# Reading a helical binder on the face of FlhE

The target is the flagellar protein FlhE from Halomonadaceae, possibly one domain of it. The binder covers a patch built from a strand carrying Leu43 and Met44, the loop that follows from Ala46 to Gln55, and a neighbouring stretch with Arg129, Pro130 and Arg132. The patch is mostly greasy, but it is ringed by charged and polar groups: Arg50, Asp49, Ser52 and the two other arginines.

The binder is a 94-residue helical bundle that meets this patch with helices 1 and 2. Tyr4, Tyr8 and Phe11 line helix 1; Lys20, Asp21, Phe24, Phe27, Glu28, Gln31 and Asn35 line helix 2. Every structure and every verdict on binding here is computed; nothing was measured at the bench.

Target sequence: MLSWLLRGRLLLSPVLLTGCLLAGLTGNAQATPGSWSSQIPGLMVAMSDRASASQNATPPAAANNVESAQLGRIHWQFQYPPGALLNAWLCHPEQCVALTGMRGTTTALAGFAADAPLHFRFALRPGQRPVRVQGLQMIVNYQ

Starting design: DLKYKLLYAFFEAAKKVLGKDELFKAFELLQTIMNMPKPTKKDLKDLKKARKQVLKKFKEKKSKMSKKEYKKARKQFLNAIDGMIKEVKKKLKQ

Computed backbone of the complex, before any changes:
């Protein structure tokens, strides 16, 4: 009777609670990611052999610590008429990434400077009339 | 909406007299200016310069077009570019 009571009291309660609290405090201070968002004016995309550029999206002044940060995940979207065929890219000064569909996420620009301007580019697939692209927006995570 | 109607009309008219490179450069310039919430006096000057340059191209290409086609395209272009100039002038006064 005494051996099982002493085993239950000594082995589990105080050590586990103390260890969990200390580990929790040390893990949370290291990397607080930030984010910013932008809405960009719509544009007319008129040519198939030349890509039209959107206006730049830049971090707002309220984006803390963005000057020393790197890009993470970017959520992007835009809208164009159903049945229109476009090629689209999201561009950083270092590189562009091809986009599929009208909305999605990408990590292909992860690690590049987070304070650099971003923009979309669009080109018609051949044989189409000018197309209006609207609702351009992005949510940019950085770390 | 008015911005897109003017840009569309410009593109359809100007493509009849401009080559691909000239058309792209002119269209991108006009779209950039029309997307500005607060354009400058230089932007207005650039619009007026573009108007003059494209009209020169219409004059050079007149013999390559029927009389009816020339008059229609030139009128469409002028209505589009003058509409853009009016909008920029309005924004400059705000």
């Amino acid at each position: 009777m005494l051996s099982w009571l002493l085993r239950g009291r000594l082995l589990l309660s105080p050590v586990l609670l103390t260890g969990c609290l200390l580990a929790g405090l040390t893990g949370n201070a290291q990397a607080t990611p930030g984010s910013w968002s932008s809405q960009i004016p719509g544009l007319m995309v008129a040519m198939s052999d030349r890509a039209s550029a959107s206006q730049n999206a830049t971090p707002p002044a309220a984006a803390n610590n963005v000057e020393s940060a790197q890009l993470g995940r970017i959520h992007w979207q835009f809208q164009y008429p159903p049945g229109a065929l476009l090629n689209a890219w999201l561009c950083h000064p270092e590189q562009c990434v091809a986009l599929t569909g009208m909305r999605g996420t990408t990590t292909a620009l992860a690690g590049f400077a987070a304070d650099a301007p971003l923009h979309f580019r669009f080109a018609l697939r051949p044989g189409q009339r000018p197309v209006r692209v609207q609702g351009l927006q992005m949510i940019v995570n950085y770390q | 909406d008015l911005k897109y109607k003017l840009l569309y009309a410009f593109f359809e008219a100007a493509k009849k007299v401009l080559g691909k490179d000239e058309l792209f450069k002119a269209f991108e310039l006009l779209q950039t200016i029309m997307n500005m919430p607060k354009p400058t006096k230089k932007d207005l000057k650039d619009l007026k310069k573009a108007r003059k340059q494209v009209l020169k191209k219409f004059k050079e290409k007149k013999s390559k077009m029927s009389k009816k086609e020339y008059k229609k395209a030139r009128k469409q272009f002028l209505n589009a570019i003058d509409g853009m100039i009016k909008e920029v002038k309005k924004k400059l006064k705000q």

## The Leu43–Met44 strand and its surroundings

What happens if Tyr8Ala on helix 1 is combined with Gln31Asp on helix 2? This mutant ranks far lower than the starting design, which stays in place. Tyr8 hydrogen-bonds to target Arg129 and packs on Pro130, while Gln31 lies on Leu43 and Met44 and its side chain bonds to the Met44 backbone. The mutant yields no dependable bound arrangement. Asp31 probably suits this spot poorly because it puts a charge beside two greasy side chains.

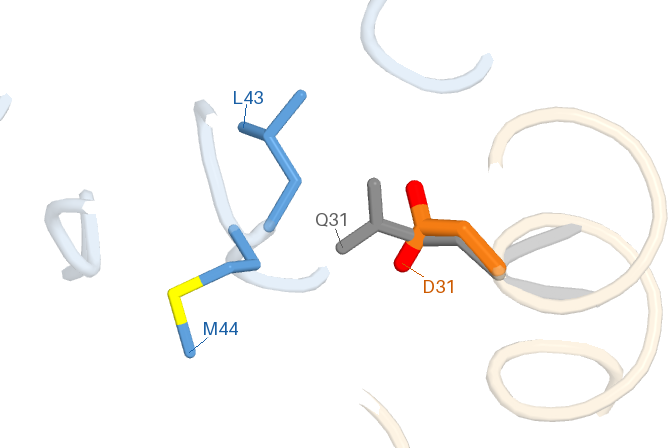
Gln31Asp in orange over the old gray Gln31, laid onto the earlier design's pose, with target Leu43 and Met44 in blue. Only one of the repeated predictions is pictured each time, with dashes for its possible hydrogen bonds; the text counts only contacts that most of the models share.

And Phe24Ile with Glu28Phe, both on helix 2? Together they are predicted to be strongly deleterious, so the starting design is kept. Phe24 covers Met47, Arg50 and Ala51 of the target; Glu28 touches Ser52 and hydrogen-bonds to it. With both changed, the model finds no trustworthy pose. A likely factor is that Phe28 cannot replace the hydrogen bond Glu28 makes, though the pair cannot be separated.

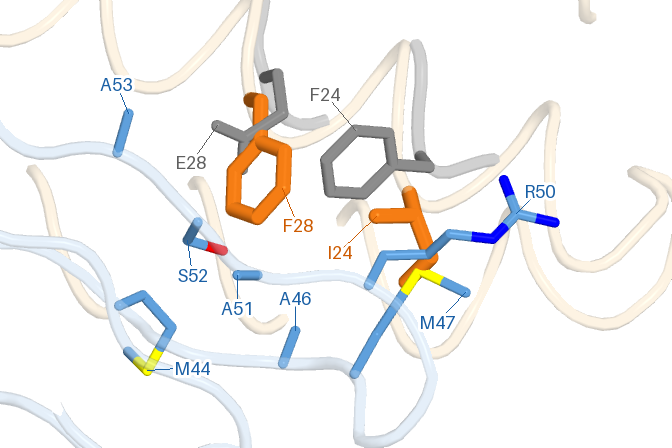
Phe24Ile and Glu28Phe, laid onto the earlier design's pose, near target Met47, Arg50, Ala51 and Ser52.

Can helix 1 take Tyr8Asp and Phe11Pro while helix 2 takes Gln31Tyr? The triple mutant is expected to hurt affinity badly, and the starting design remains the reference. Phe11 packs on target Ala46, Met47 and Pro130, next to the contacts of Tyr8, and Gln31 holds the strand. None of these contacts can be read with confidence in the mutant. Proline tends to break helices, which may be enough to disturb helix 1, but the other two changes could also contribute.

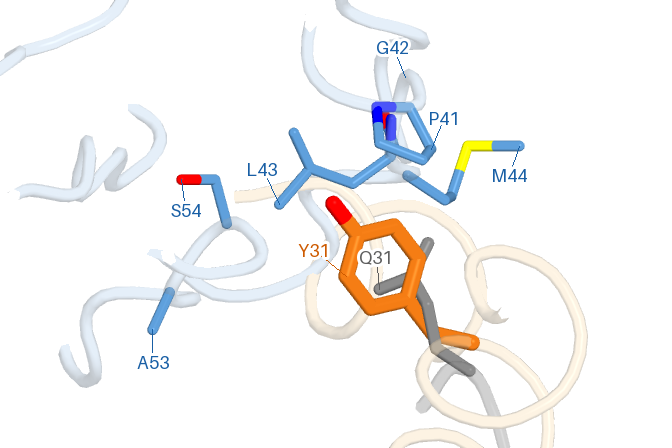
Gln31Tyr, laid onto the earlier design's pose, with target Leu43, Met44 and nearby residues.

What about Tyr4Met, Phe11His and Asn35Ser? This mutant, too, ranks far below the best design so far, still the starting one. Tyr4 packs across target Gly42, Leu43, Met44 and Arg132, and hydrogen-bonds to the Gly42 backbone. Asn35, near the end of helix 2, bonds to that same backbone through its side chain and to Gln55 through its own backbone. The mutant's pose is unreliable. Methionine is greasy but lacks tyrosine's hydroxyl, so a lost polar contact is one plausible reason among three mutations.

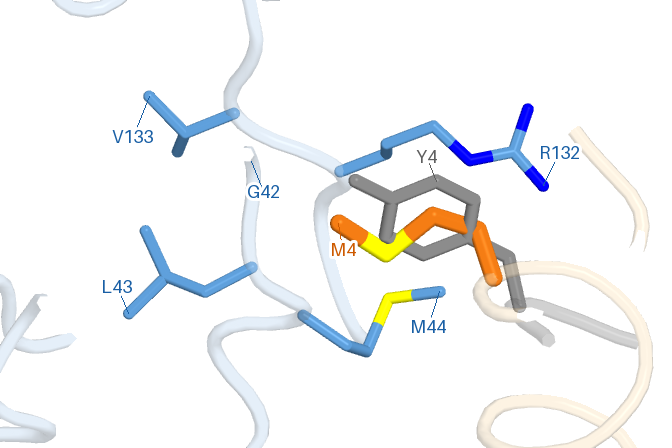
Tyr4Met beside target Gly42, Leu43, Met44, Arg132 and Val133.

## The Met47–Arg50 loop

How does the binder respond to Phe24His on helix 2, with Ala9Gly on helix 1 and Gln53Glu on helix 3? The trio is predicted to be advantageous, and all three mutations are carried forward. His24 still packs on target Met47 and Arg50 but leaves Ala51, while positions 9 and 53 have no steady target contact before or after. Elsewhere, Tyr8 gives up its bond to Arg129 and packs on Met44, Glu28 adds a hydrogen bond to the Ala53 backbone, and Asn35 reaches Pro41. Histidine, aromatic but more polar than phenylalanine, may suit this mixed surface; the gain still belongs to the trio.

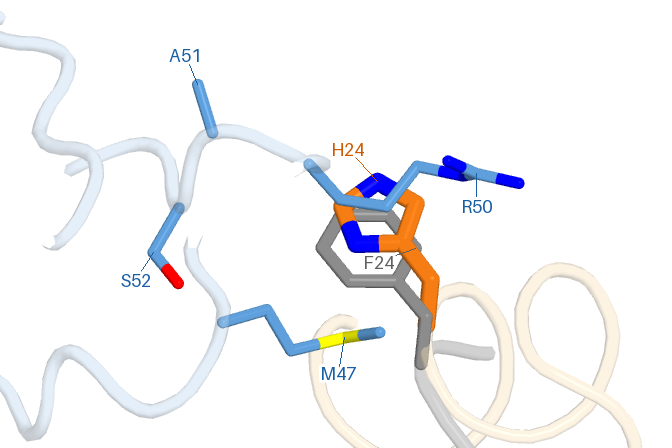
Phe24His beside target Met47, Arg50, Ala51 and Ser52.

Would a larger ring do more, with His24Trp joined by Lys49Glu on helix 3 and Lys93Ser on helix 4? This mutant ranks lower, a plain rather than a large drop, and His24 stays. Trp24 keeps Met47 and Arg50 and even adds a hydrogen bond to the target's Ala51 backbone, while Lys20 gains packing on Met47. Positions 49 and 93 touch nothing steadily in either version. The contacts therefore do not explain the drop.

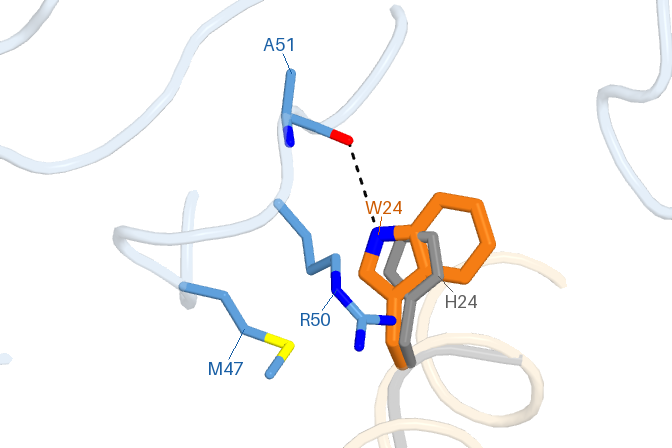
His24Trp, with the old binder laid onto the new pose, beside target Met47, Arg50 and Ala51.

## Helix 1 and the edges of the patch

Can Tyr4Asp and Tyr8Phe share helix 1? The pair is predicted to be severely damaging, so both tyrosines remain. Tyr4 spans target Gly42, Leu43, Met44 and Arg132; Tyr8 now packs on Met44 and Pro130. No firm pose emerges for the mutant. Tyr8Phe keeps the ring, whereas Tyr4Asp replaces one with a small charged group that cannot cover the same greasy surface, so position 4 is the likelier culprit, though not a proven one.

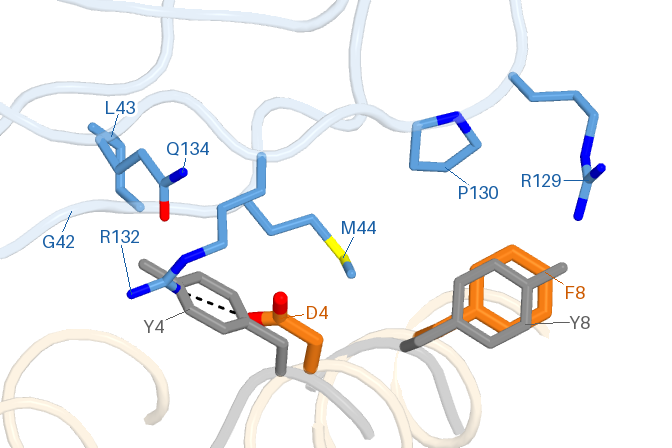
Tyr4Asp and Tyr8Phe near target Gly42, Leu43, Met44, Pro130 and Arg132.

What if Phe11Pro returns, now with Asp21Gly and Glu28Arg on helix 2? Affinity is expected to fall sharply, and the best design so far is unchanged. Asp21 forms a salt bridge with target Arg50, and Glu28 bonds to Ser52 and the Ala53 backbone; neither interaction can be confirmed afterwards. Removing one acid and reversing another beside a basic arginine plausibly hurts, but proline in helix 1 is an equally good suspect.

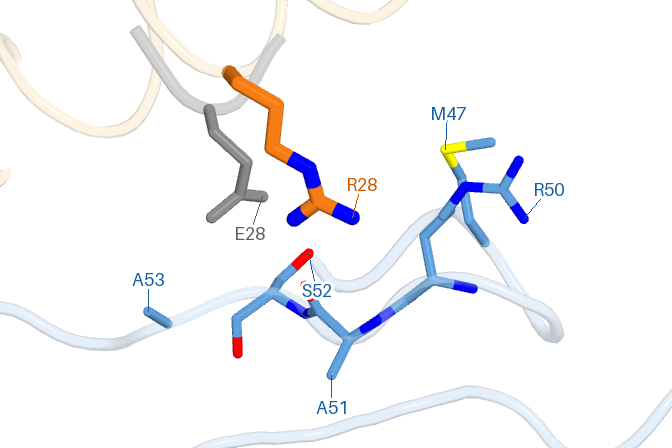
Glu28Arg, laid onto the earlier design's pose, near target Met47, Arg50, Ala51, Ser52 and Ala53.

Do Lys3Asp, Phe11Ile and Lys20Arg fit the same framework? They are predicted to be strongly deleterious together, and none is kept. Here the pose is readable. Lys3 loses its hydrogen bond to the Gly42 backbone, and Ile11 holds target Ala46 but lets go of Met47. Arg20 preserves the salt bridge with Asp49, and Leu7 picks up Met44. Isoleucine's smaller side chain probably covers less of the loop than phenylalanine's ring.

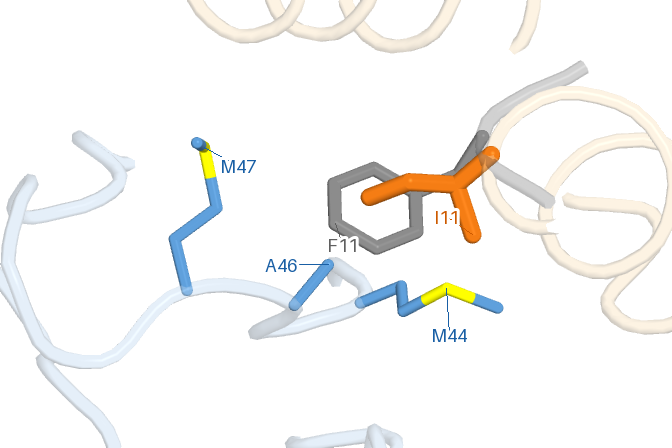
Phe11Ile beside target Met44, Ala46 and Met47.

And going larger, with Phe11Trp and Glu28Trp alongside Lys3Glu? This mutant also ranks far lower, leaving the best design so far as it was. Its model gives no clear picture of binding, so the old contacts of Lys3 with Gly42, Phe11 with Ala46 and Met47, and Glu28 with Ser52 and Ala53 cannot be traced. Trp28 lacks the acid that Glu28 uses for its polar contacts, which may matter here, but three changes are entangled.

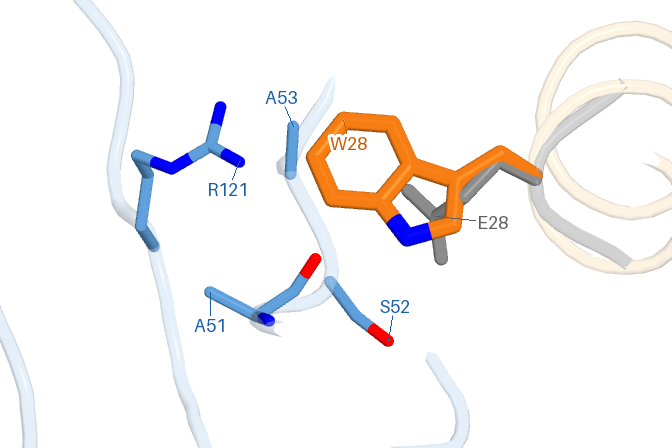
Glu28Trp, laid onto the earlier design's pose, near target Ala51, Ser52, Ala53 and Arg121.

## The target's N-terminal helix

What do Lys25Glu on helix 2 and Ala50Ile on helix 3 do? The pair is expected to enhance affinity, and both mutations join the best design so far. Neither original residue has a steady contact. Afterwards, Glu25 packs on target Leu6, Ile50 lightly brushes Leu5, and Lys20 gains Met47. The extra greasy surface of isoleucine near a leucine-rich helix may help, though the two mutations are not tested apart.

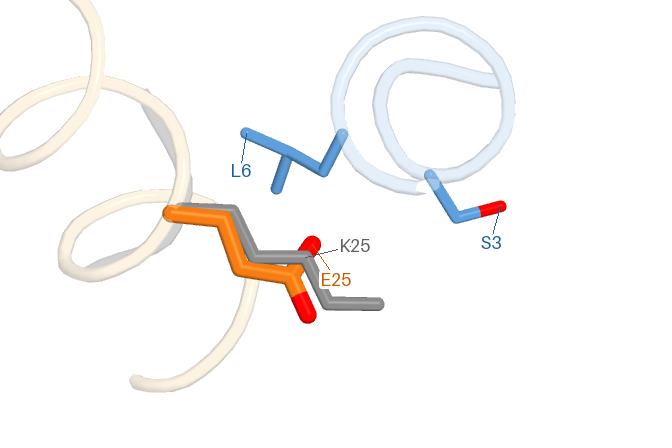
Lys25Glu, with the old binder laid onto the new pose, beside target Ser3 and Leu6.

## The charged rim and the strand revisited

Is there room for Asp21Ser and His24Tyr on helix 2, with Asp46Glu on helix 3? The mutant is predicted to be highly damaging, and His24 and Asp21 are retained. Ser21 loses the salt bridge with target Arg50. Tyr24 keeps Met47 and Arg50 and adds a hydrogen bond to Asp49, while position 46 touches nothing steadily. The whole binder shifts, and Phe11 and Lys20 both leave Met47. Losing the charge pair at position 21 is a reasonable suspect.

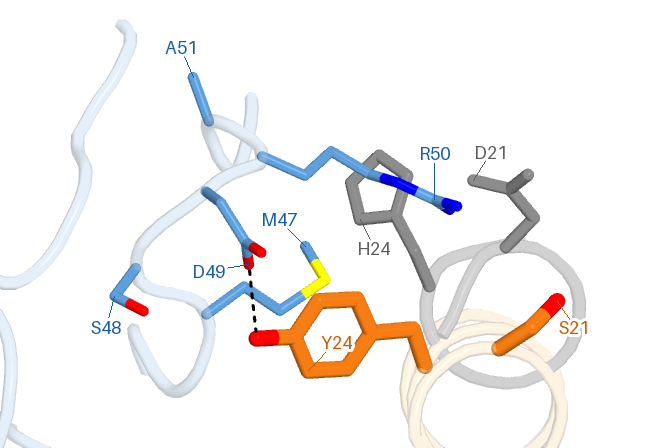
Asp21Ser and His24Tyr near target Met47, Asp49, Arg50 and Ala51.

Can Asp1Leu, Leu18Val and a second Gln31Tyr work in this improved setting? Together they rank far lower, and the best design so far stands. Asp1, in the opening loop, pairs with target Arg132; Leu18, in the loop between helices 1 and 2, has no steady contact; Gln31 grips Leu43 and Met44. The mutant has no reliable pose. Leucine cannot form Asp1's salt bridge, and that loss may contribute.

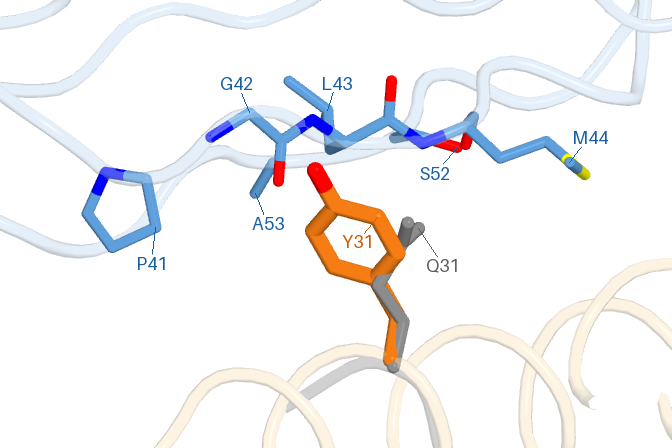
Gln31Tyr, laid onto the earlier design's pose, near target Pro41, Gly42, Leu43 and Met44.

Does Tyr4Met fare differently beside Leu18Phe and Glu25Arg? The trio is predicted to be very harmful, and Tyr4 and Glu25 stay. Tyr4 packs on target Gly42, Leu43, Met44 and Arg132, Glu25 on Leu6, and neither set of contacts survives in a pose worth trusting. Methionine lacks the aromatic ring that covers this strand, a possible cause that the two companions prevent us from isolating.

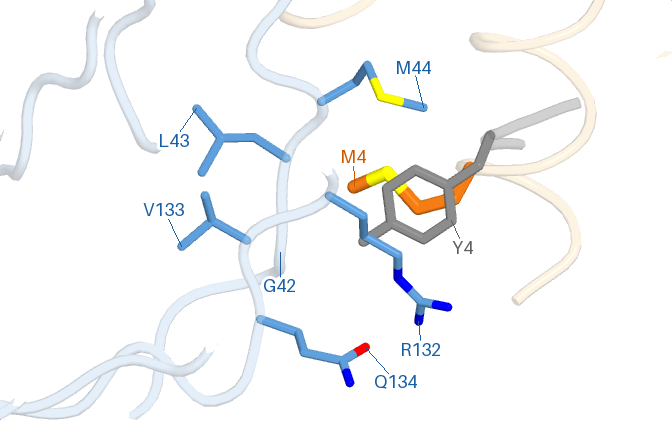
Tyr4Met near target Gly42, Leu43, Met44, Arg132 and Val133.

## The Ser52–Ala53 corner

Is Glu28Asp, which keeps the charge, acceptable alongside Asp46Arg on helix 3? The mutant is expected to reduce affinity greatly, so Glu28 is kept. Asp28 abandons target Ser52 and Ala53 and forms a salt bridge with Arg50 instead. The pose shifts, Lys20 leaves Met47, and Asn35 loses Pro41 and Gly42. Position 46 has no steady contact in either version. Aspartate is shorter than glutamate, which probably puts the corner out of its reach.

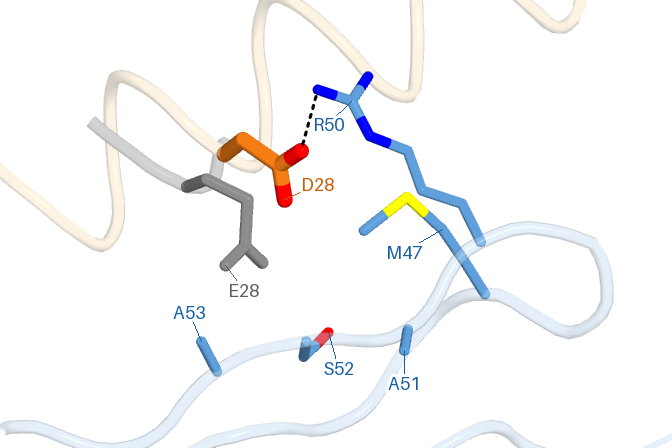
Glu28Asp near target Met47, Arg50, Ala51, Ser52 and Ala53.

And Glu28Ser, with Lys42Glu on helix 3? Again the mutant ranks far lower, and neither mutation is adopted. Ser28 makes no steady contact, so the bonds to target Ser52 and the Ala53 backbone disappear; position 42 has none to lose. The small, uncharged serine probably cannot stand in for glutamate.

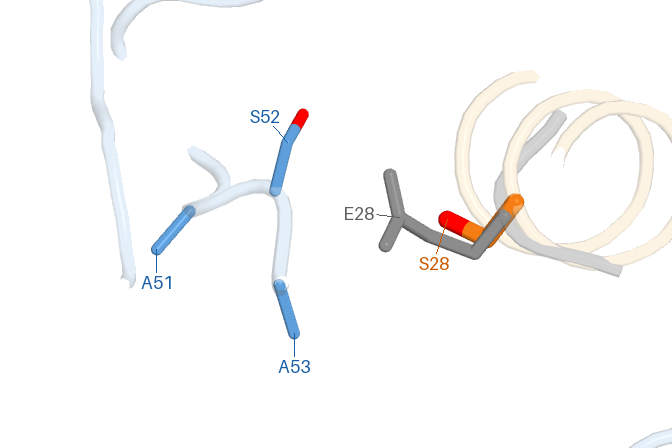
Glu28Ser beside target Ala51, Ser52 and Ala53.

The overall best design therefore carries Ala9Gly, Phe24His, Lys25Glu, Ala50Ile and Gln53Glu, and is predicted to be far better than the start.

Final design: DLKYKLLYGFFEAAKKVLGKDELHEAFELLQTIMNMPKPTKKDLKDLKKIRKEVLKKFKEKKSKMSKKEYKKARKQFLNAIDGMIKEVKKKLKQ

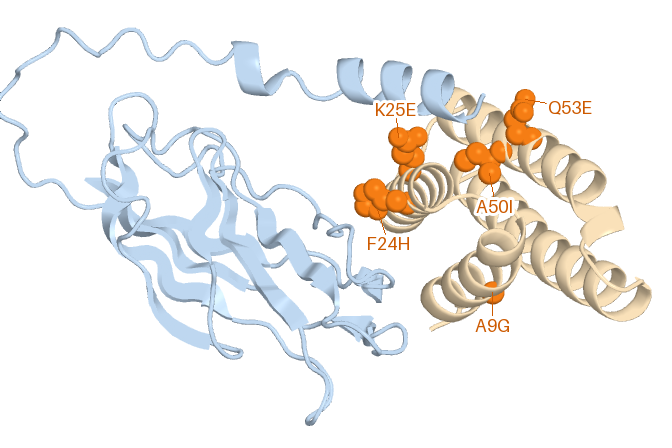
The whole final complex, with the target pale blue, the binder pale orange, and the side chains that differ from the start as orange spheres.

## What this target wants from a binder

The predictions favor an aromatic, greasy helix 1: Tyr4 over Leu43, Met44 and Arg132, Tyr8 by Met44 and Pro130, and Phe11 over Ala46 and Met47. Every replacement tried at these positions sits in a losing mutant, but always with companions, so the case for each residue is suggestive. Proline is best avoided within the helix.

On helix 2, glutamate at 28 has the strongest support. Phenylalanine, arginine, tryptophan, aspartate and serine all accompany large losses, the last two beside only one non-contacting change each. This corner seems to want both an acid and its full length. Gln31 is worth keeping for its hold on the strand, and an acid at 21 for Arg50, with the same caution about combined mutations.

Position 24 accepts histidine within a winning trio; tryptophan, tyrosine and isoleucine appear only in losing mutants, even where contacts increase. More contacts, then, do not guarantee a better prediction. Near the target's Leu5 and Leu6, Glu25 and Ile50 are favored as a pair. At the edges, keeping Asp1 opposite Arg132 and a basic residue at 20 opposite Asp49 is sensible, though neither is tested alone.